# An antibody interface around a methionine of an Enterococcus monooxygenase

A methionine in a helical stretch of the target lies among three hydrophobic antibody side chains, at a site bordered by a lysine-bearing strand and a charged loop. The target is an antibiotic biosynthesis monooxygenase family protein from Enterococcus, possibly one domain of it, and the binder is an antibody Fv. Nothing here is measured in a laboratory: the structures are predicted, and each effect is judged from the model's assessment of the interface.

Target sequence: MSKAVWMFSFKLKKDVSEEEFIAATKKLHDEVVSKQKGFISWRQLLDEDVWIDLVTWETMEDAKKAMTAGSNNSTAKAFYSLLNMSSCKTKVLPVAAEY

Starting antibody: VH: DVQLQESGPSLVKPSQTLSLTCSVTGDSVSEEFLSWIRKFPGNRLEYMGFVLDEFLYFYNPSLKSRISITRDTSKNQYYLDLNSVTTEDTATYYCANDTEYYWGQGTLVTVSA VL: DIVLTQSPATLSVTPGNSVSLSCRASQSIGDELHWYQQKSHESPRLLIKYADELASGIPSRFSGSGSGTDFTLSINSVETEDFGMYFCQQGYGLFYTFGGGTKLEIK

The two are predicted to dock like this:
Amino acid sequence: MSKAVWMFSFKLKKDVSEEEFIAATKKLHDEVVSKQKGFISWRQLLDEDVWIDLVTWETMEDAKKAMTAGSNNSTAKAFYSLLNMSSCKTKVLPVAAEY
Amino acid sequence: DVQLQESGPSLVKPSQTLSLTCSVTGDSVSEEFLSWIRKFPGNRLEYMGFVLDEFLYFYNPSLKSRISITRDTSKNQYYLDLNSVTTEDTATYYCANDTEYYWGQGTLVTVSA
Amino acid sequence: DIVLTQSPATLSVTPGNSVSLSCRASQSIGDELHWYQQKSHESPRLLIKYADELASGIPSRFSGSGSGTDFTLSINSVETEDFGMYFCQQGYGLFYTFGGGTKLEIK
Repeated sequence: MSKAVWMFSFKLKKDVSEEEFIAATKKLHDEVVSKQKGFISWRQLLDEDVWIDLVTWETMEDAKKAMTAGSNNSTAKAFYSLLNMSSCKTKVLPVAAEY
Repeated sequence: DVQLQESGPSLVKPSQTLSLTCSVTGDSVSEEFLSWIRKFPGNRLEYMGFVLDEFLYFYNPSLKSRISITRDTSKNQYYLDLNSVTTEDTATYYCANDTEYYWGQGTLVTVSA
Repeated sequence: DIVLTQSPATLSVTPGNSVSLSCRASQSIGDELHWYQQKSHESPRLLIKYADELASGIPSRFSGSGSGTDFTLSINSVETEDFGMYFCQQGYGLFYTFGGGTKLEIK
């Protein structure tokens, strides 16, 4: 079974600061995401005003279960409320190789 | 040119489940941000919920746990189920693409004994 | 919930005159307000996105302005095809909400 990466790109709402967003990310990580079966790591990248989350999971099945389970959690909703939702794009990709 | 088309029953009895289908056609398929919206008599619009990709489903709290949105990417369809309907659920139901701001034609659903 | 209050509820106008429609938000929503037109027996059509961006294919007689809590849709020289319902919608909250609408009718 290969690892999987959830790749989620988005822009923030114009009145949301990077500090506020990173704090919301840490809260979602600590309270929800890090407790899900198969969670490995969460990297947050920034390309100008586009954020890219790379969340790595032990298996594709673990990634899909965690994403489905978390969407209506109140901490998850607070995180998503900071985003420009129409800008969101997402993929779940198997890891083909690591070097 | 993307087209959205709602289909399903026009009449549903109280306490039953209202089930609607949105079919997506055209040469540009945005599967990312799809929603259901309804228009009540008297022109009030309510955003019911949306799905982002296969996995992220968000439901308006006003509908409590009565709503379910699902999709079948192999058919380019997504679905609305609204449980335990009452006459207050009588409305025109629209599916919409919130990325490109397209709406379907709408389908009137009457809830009546 | 973010409440959008549209005024007036009905606006009677003679074709050729200009009008302004108001939408007020219960909290600041930045520029995340969109305007739709809905004519009888049709689905809503996007006119303006992000307060002031004219949607593709919409005549330049339509314009939008505002930010924060107070927003305006302006129609310069109303034409007969412009009569119908106009709704504002906020895209700021996780769940979008709509205003109650303004009916634009012939005087």

Numbering runs sequentially along each chain. Antibody residues are marked heavy or light, and all others belong to the target. Initially the methionine, M85, touches heavy F33, heavy F50 and light L94. Each step modifies the parent, meaning the best design so far.

## CDR-H2 and the surroundings of M85

The first step is heavy L56->I, at a CDR-H2 leucine that rests against W6 and Y80. The variant ranks about level with the parent, which is retained. Isoleucine keeps only Y80, while heavy F55 gains a backbone hydrogen bond to S71 and heavy F58 reaches N72 and K77. These gains may offset the lost contact.

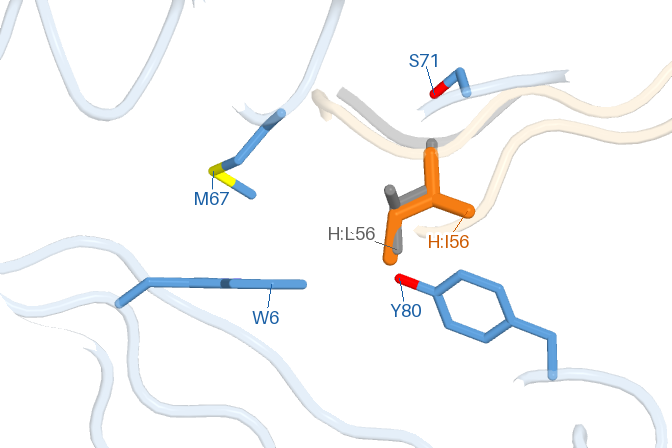
Heavy L56->I beside W6, M67, S71 and Y80, with the old side chain gray, the new one orange and target residues blue. Here and below, any dashes link polar atoms that lie close in one sampled model; the discussion ignores those that don't recur across predictions.

Heavy F50->M replaces a CDR-H2 ring lying against M85. Predicted affinity is far higher, and this design becomes the parent. The methionine only grazes M85, but heavy E31 now pairs its backbone with T90 and forms a salt bridge to K91, while contacts to S86, C88 and T90 are lost elsewhere. Removing the rigid ring probably lets CDR-H1 settle against the target strand.

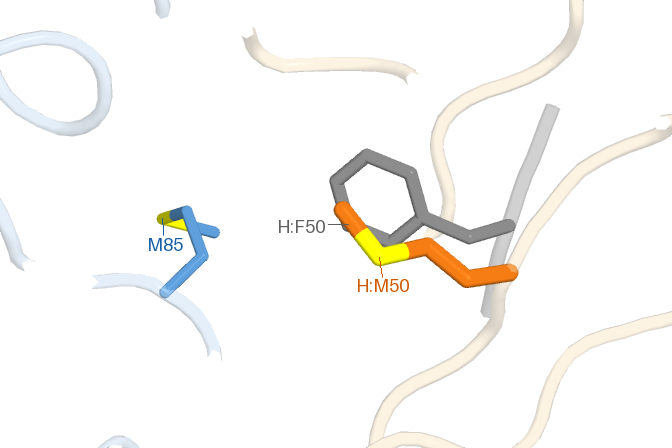
Heavy F50->M near M85.

Heavy E31->N alters the CDR-H1 glutamate that makes those bonds to T90 and K91. The replacement is predicted to impair binding and is dropped. Asparagine hardly reaches T90, and both bonds disappear. Since asparagine could make the same backbone bond, the longer, charged side chain may help hold the loop in position.

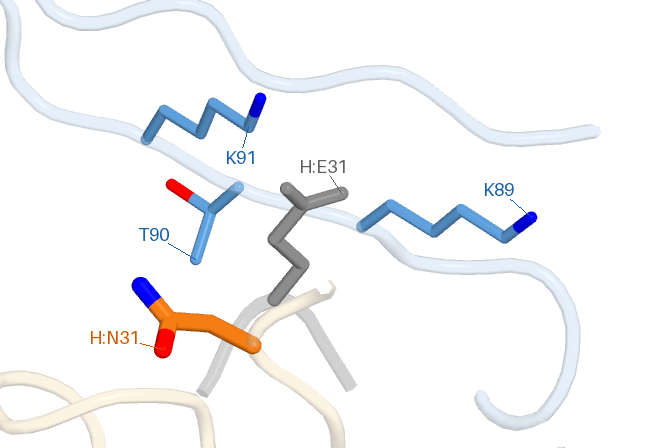
Heavy E31->N beside K89, T90 and K91.

In CDR-H3, heavy Y101->R replaces a tyrosine hydrogen-bonded to S86. Predicted affinity is essentially unchanged, so the parent stands. Arginine merely brushes S86, which suggests that this hydrogen bond contributes little.

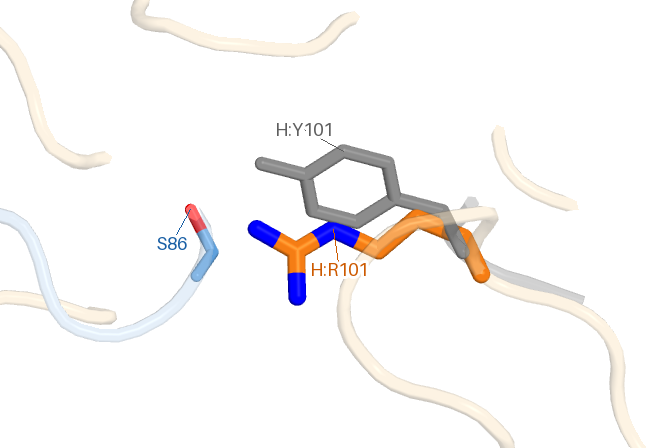
Heavy Y101->R near S86.

The next step combines heavy L56->I with heavy D98->L. In this parent the leucine touches S71 and Y80, and the CDR-H3 aspartate has only slight contact with S86. The pair ranks lower and is discarded. Heavy I56 shifts to W6, heavy L98 finds no stable partner, and the strand is partly released: heavy E31 leaves T90 and heavy E32 loses its salt bridge to K89. The earlier tolerance of isoleucine casts suspicion on the aspartate's removal, although that comparison uses a different parent.

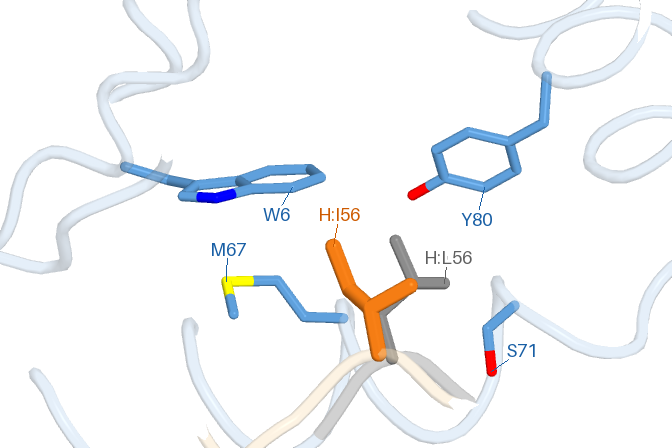
Heavy L56->I among W6, M67, S71 and Y80.

## The aromatic contacts and the light chain loops

Heavy F58->V comes together with light Y92->D. The phenylalanine lies against Y80 and M85, while the CDR-L3 tyrosine rests on K13 and hydrogen-bonds to it through the backbone. This variant ranks far lower and is rejected. The model cannot place it reliably on the target. Either lost ring could be responsible, as could a new negative charge near D15.

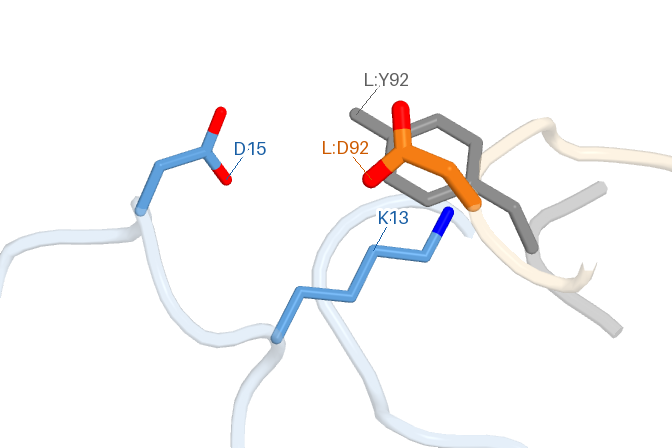
Light Y92->D with K13 and D15.

Heavy F33->V and heavy Y57->N shrink two other aromatics. The first, in CDR-H1, covers M85 and C88; the second, in CDR-H2, has a backbone bond to S71 and a hydrogen bond to N72. Predicted affinity is lower, and neither is kept. Valine retains only C88, asparagine scarcely touches S71, and the heavy E32 salt bridge to K89 breaks. New contacts with C88, M67 and S86 apparently do not compensate, though the cost cannot be assigned to one replacement.

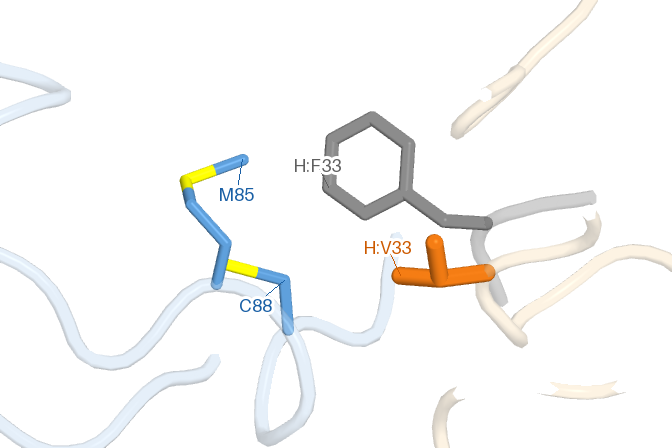
Heavy F33->V beside M85 and C88.

Within CDR-L3, light Y92->F removes the hydroxyl from the ring on K13, and light L94->R replaces a leucine set against K77, Y80 and M85. Together they are predicted to impair binding severely, leaving the parent in place. No dependable pose emerges. Arginine seems ill suited to a largely hydrophobic patch beside a lysine, but both pairs that alter light Y92 fare badly, so the hydroxyl may matter too.

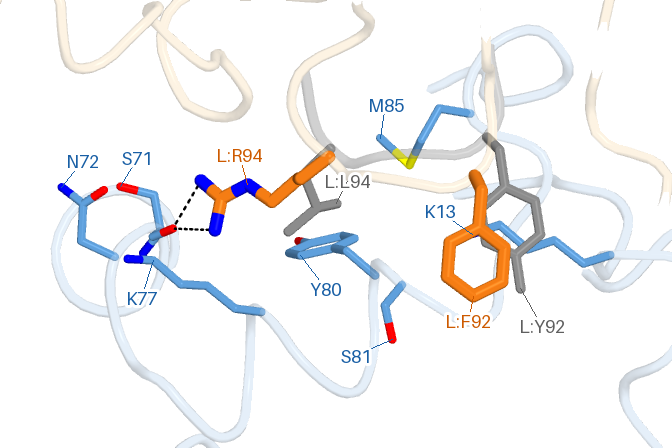
Light L94->R and light Y92->F, with target residues including K13, K77, Y80 and M85.

Heavy Y57->L revisits the tyrosine bonded to S71 and N72, accompanied by light G30->S at a CDR-L1 glycine with no steady target contact. The combination ranks higher and is carried forward. Leucine only skims S71, serine lightly touches K14 and D15, and light Y92 gains contact with D15. A better fit against that loop is plausible, but neither replacement can be credited alone. The tyrosine's bonds are evidently dispensable in this combination.

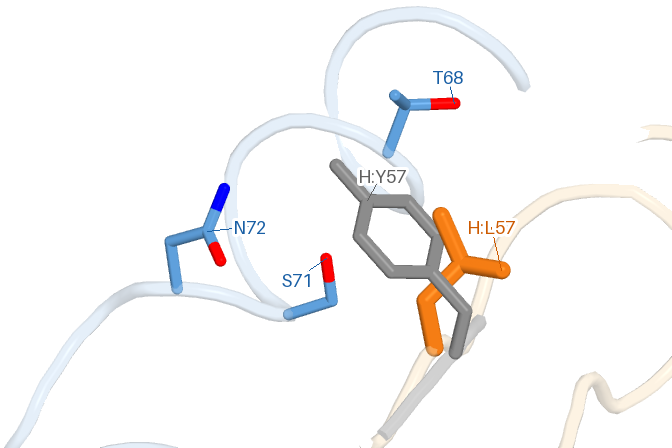
Heavy Y57->L near T68, S71 and N72.

Light G91->L adds a side chain at a CDR-L3 position that has no lasting contact with the target. The design ranks below the parent and is set aside. Leucine just reaches S86, and light L94 gains contact with M85. These contacts do not explain the decline; the loop may need glycine's small size or backbone freedom.

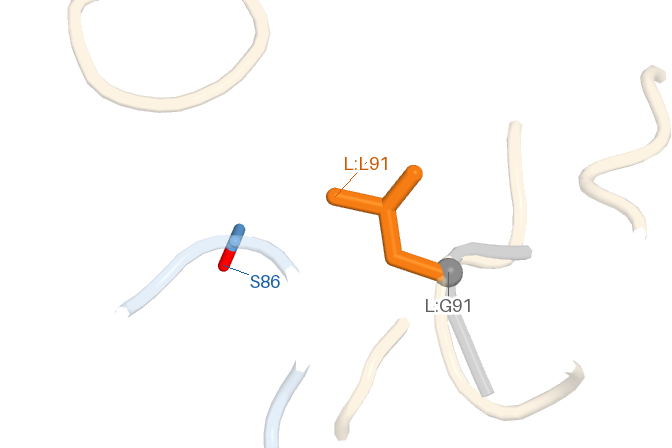
Light G91->L near S86.

Light D31->E lengthens the CDR-L1 acid that forms a salt bridge with K14, while light Y96->R replaces a CDR-L3 ring grazing M85 and S86. The pair is predicted to impair binding and is not adopted. Glutamate preserves the salt bridge, and both the arginine and the heavy D98 backbone bond to S86, while light Y50 loses its own bond there. A positive charge near M85 may be unfavorable, though its effect is not isolated.

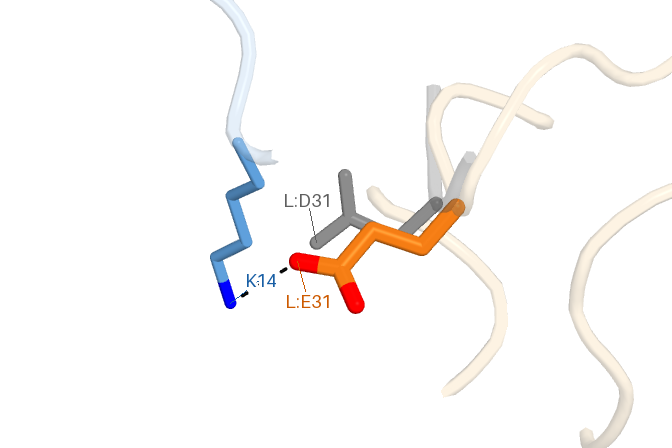
Light D31->E beside K14.

## CDR-H1 and the target strand

Heavy S30->M changes a CDR-H1 serine with no steady contact, and light Y50->T replaces a CDR-L2 tyrosine hydrogen-bonded to N84 and S86. Predicted affinity is higher, giving a new parent. Methionine spreads across M7, K89, T90 and K91, whereas threonine makes no stable contact. Heavy V29 and heavy L57 gain backbone bonds to K91 and S71, respectively, and heavy E31 gives up its salt bridge. Burial of the strand surface, including the aliphatic parts of its lysines, is the likeliest benefit, although the two replacements are only tested together.

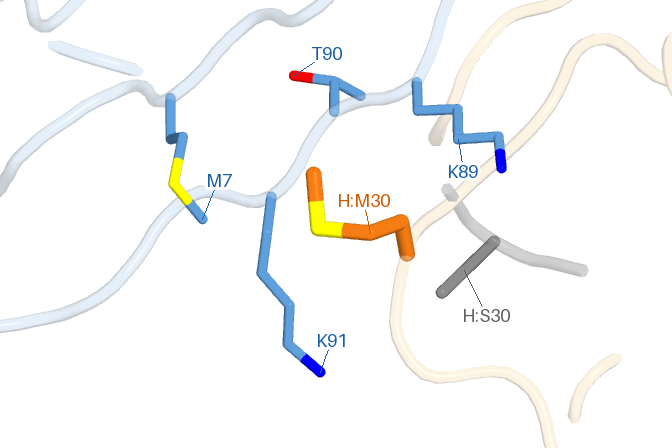
Heavy S30->M with M7, K89, T90 and K91, the old binder overlaid on the new pose.

Heavy E32->K reverses the charge of the residue that forms a salt bridge with K89. It ranks lower, and glutamate stays. Lysine still lies against K89, but the salt bridge is gone, as is a hydrogen bond from heavy T99 to the S86 backbone. Replacing attraction with repulsion is the probable cause.

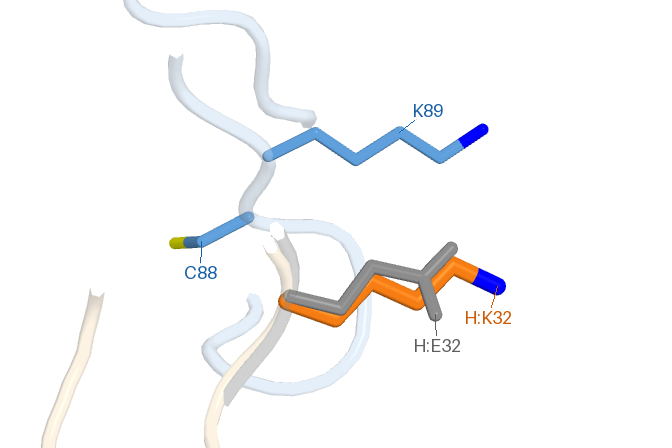
Heavy E32->K beside C88 and K89.

Heavy F33->M exchanges the ring over M85 and C88 for a flexible chain. There is no appreciable change in rank, and the parent is kept. Methionine holds M85 but not C88. New hydrogen bonds to N84 and S86 may balance the loss of the heavy L57 bond to S71 and the heavy F58 contact with Y80.

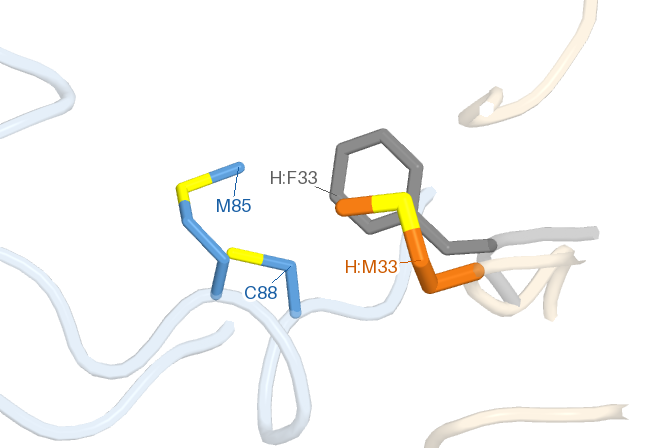
Heavy F33->M beside M85 and C88.

Heavy F33->L tests a branched aliphatic side chain against the same two residues. Predicted affinity again stays about the same, so phenylalanine remains. Leucine also keeps only M85, with broadly similar adjustments elsewhere. The position appears to accept a sizeable hydrophobic side chain whether or not it is aromatic.

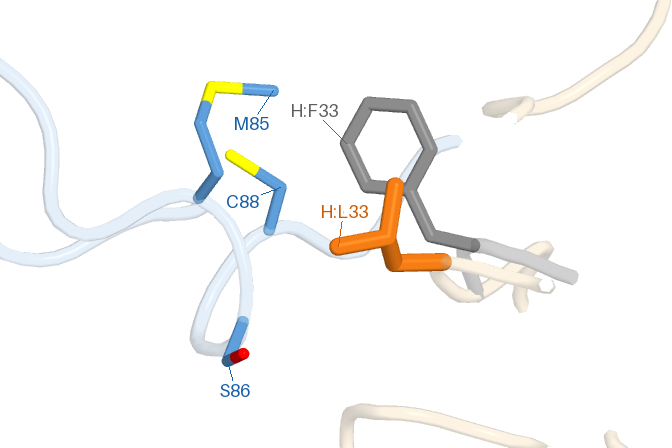
Heavy F33->L near M85, S86 and C88.

Heavy F33->W enlarges that ring, and heavy F55->K replaces a CDR-H2 phenylalanine resting on K64 and M67. The variant ranks far lower and is discarded. Tryptophan keeps both contacts and adds a hydrogen bond to the M85 backbone, while lysine lies on M67 and T68. Heavy L52 loses F8, although heavy E100 gains a salt bridge to K89. Repulsion near K64, crowding by tryptophan, or both could account for the result.

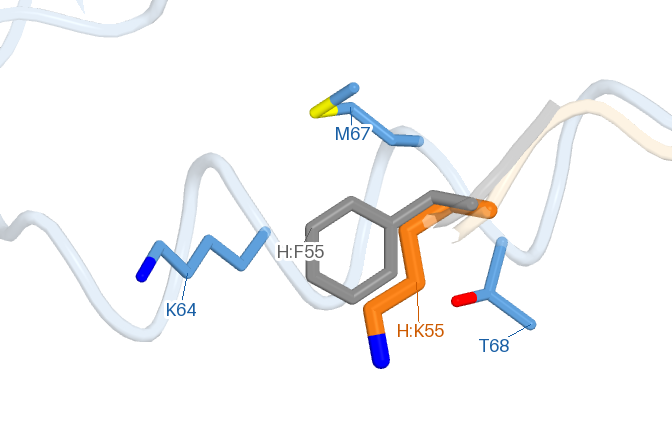
Heavy F55->K with K64, M67 and T68.

Heavy V29->I adds one carbon to the CDR-H1 residue whose backbone bonds to K91. This is predicted to impair binding, and valine is retained. Isoleucine has no steady target contact, and the heavy L57 bond to S71 also disappears. Because the neutral heavy F33 variants lose that second bond too, displacement of the backbone from K91 is the more likely explanation.

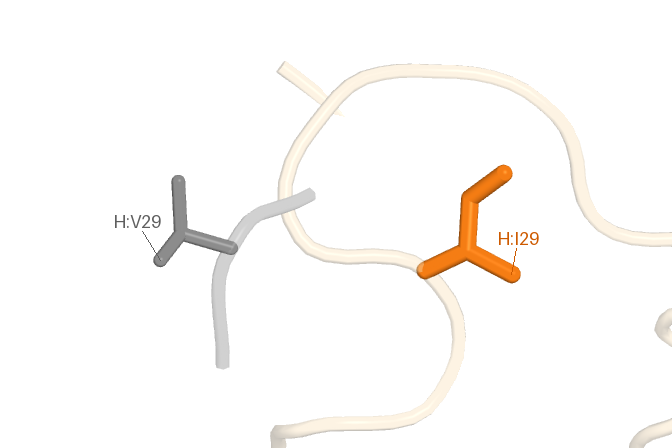
Heavy V29->I, with the old binder overlaid on the new pose and no target residue close enough to draw.

## The interface as a whole

The best design carries heavy S30->M, heavy F50->M, heavy Y57->L, light G30->S and light Y50->T. It ranks far higher than the starting antibody, and its interface is predicted with confidence.

Final antibody: VH: DVQLQESGPSLVKPSQTLSLTCSVTGDSVMEEFLSWIRKFPGNRLEYMGMVLDEFLLFYNPSLKSRISITRDTSKNQYYLDLNSVTTEDTATYYCANDTEYYWGQGTLVTVSA VL: DIVLTQSPATLSVTPGNSVSLSCRASQSISDELHWYQQKSHESPRLLIKTADELASGIPSRFSGSGSGTDFTLSINSVETEDFGMYFCQQGYGLFYTFGGGTKLEIK

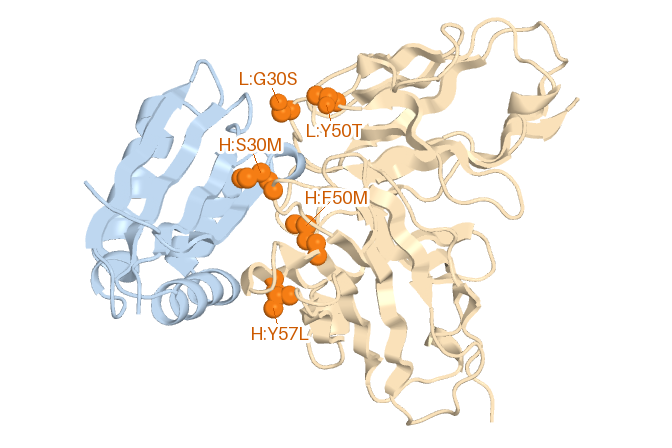
The final complex, with the target pale blue, the binder pale orange and side chains that differ from the start as orange spheres.

The predictions favor a CDR-H1 that lies closely along the K89 to K91 strand. Heavy V29 and heavy E31 supply backbone bonds, heavy M30 a long nonpolar side chain, and heavy E32 an acid opposite K89. Methionine is preferred to phenylalanine at heavy 50, apparently because it permits this arrangement.

Around M85 and Y80, the models favor hydrophobic cover from heavy F58, light L94 and phenylalanine, methionine or leucine at heavy 33, with heavy F55 on K64 and M67. At the K13 to D15 loop they retain light Y92 and an acid at light 31. Support for heavy M30, heavy F55, heavy F58 and these light chain positions comes only from paired replacements and modelled contacts.

The predictions argue against a positive charge facing K89, a short neutral side chain at heavy 31, and added bulk at heavy 29 or light 91. More tentatively, they disfavor charged replacements in the hydrophobic patches. The tyrosine hydrogen bonds to N84 and S86 appear expendable by comparison with a close fit along the strand.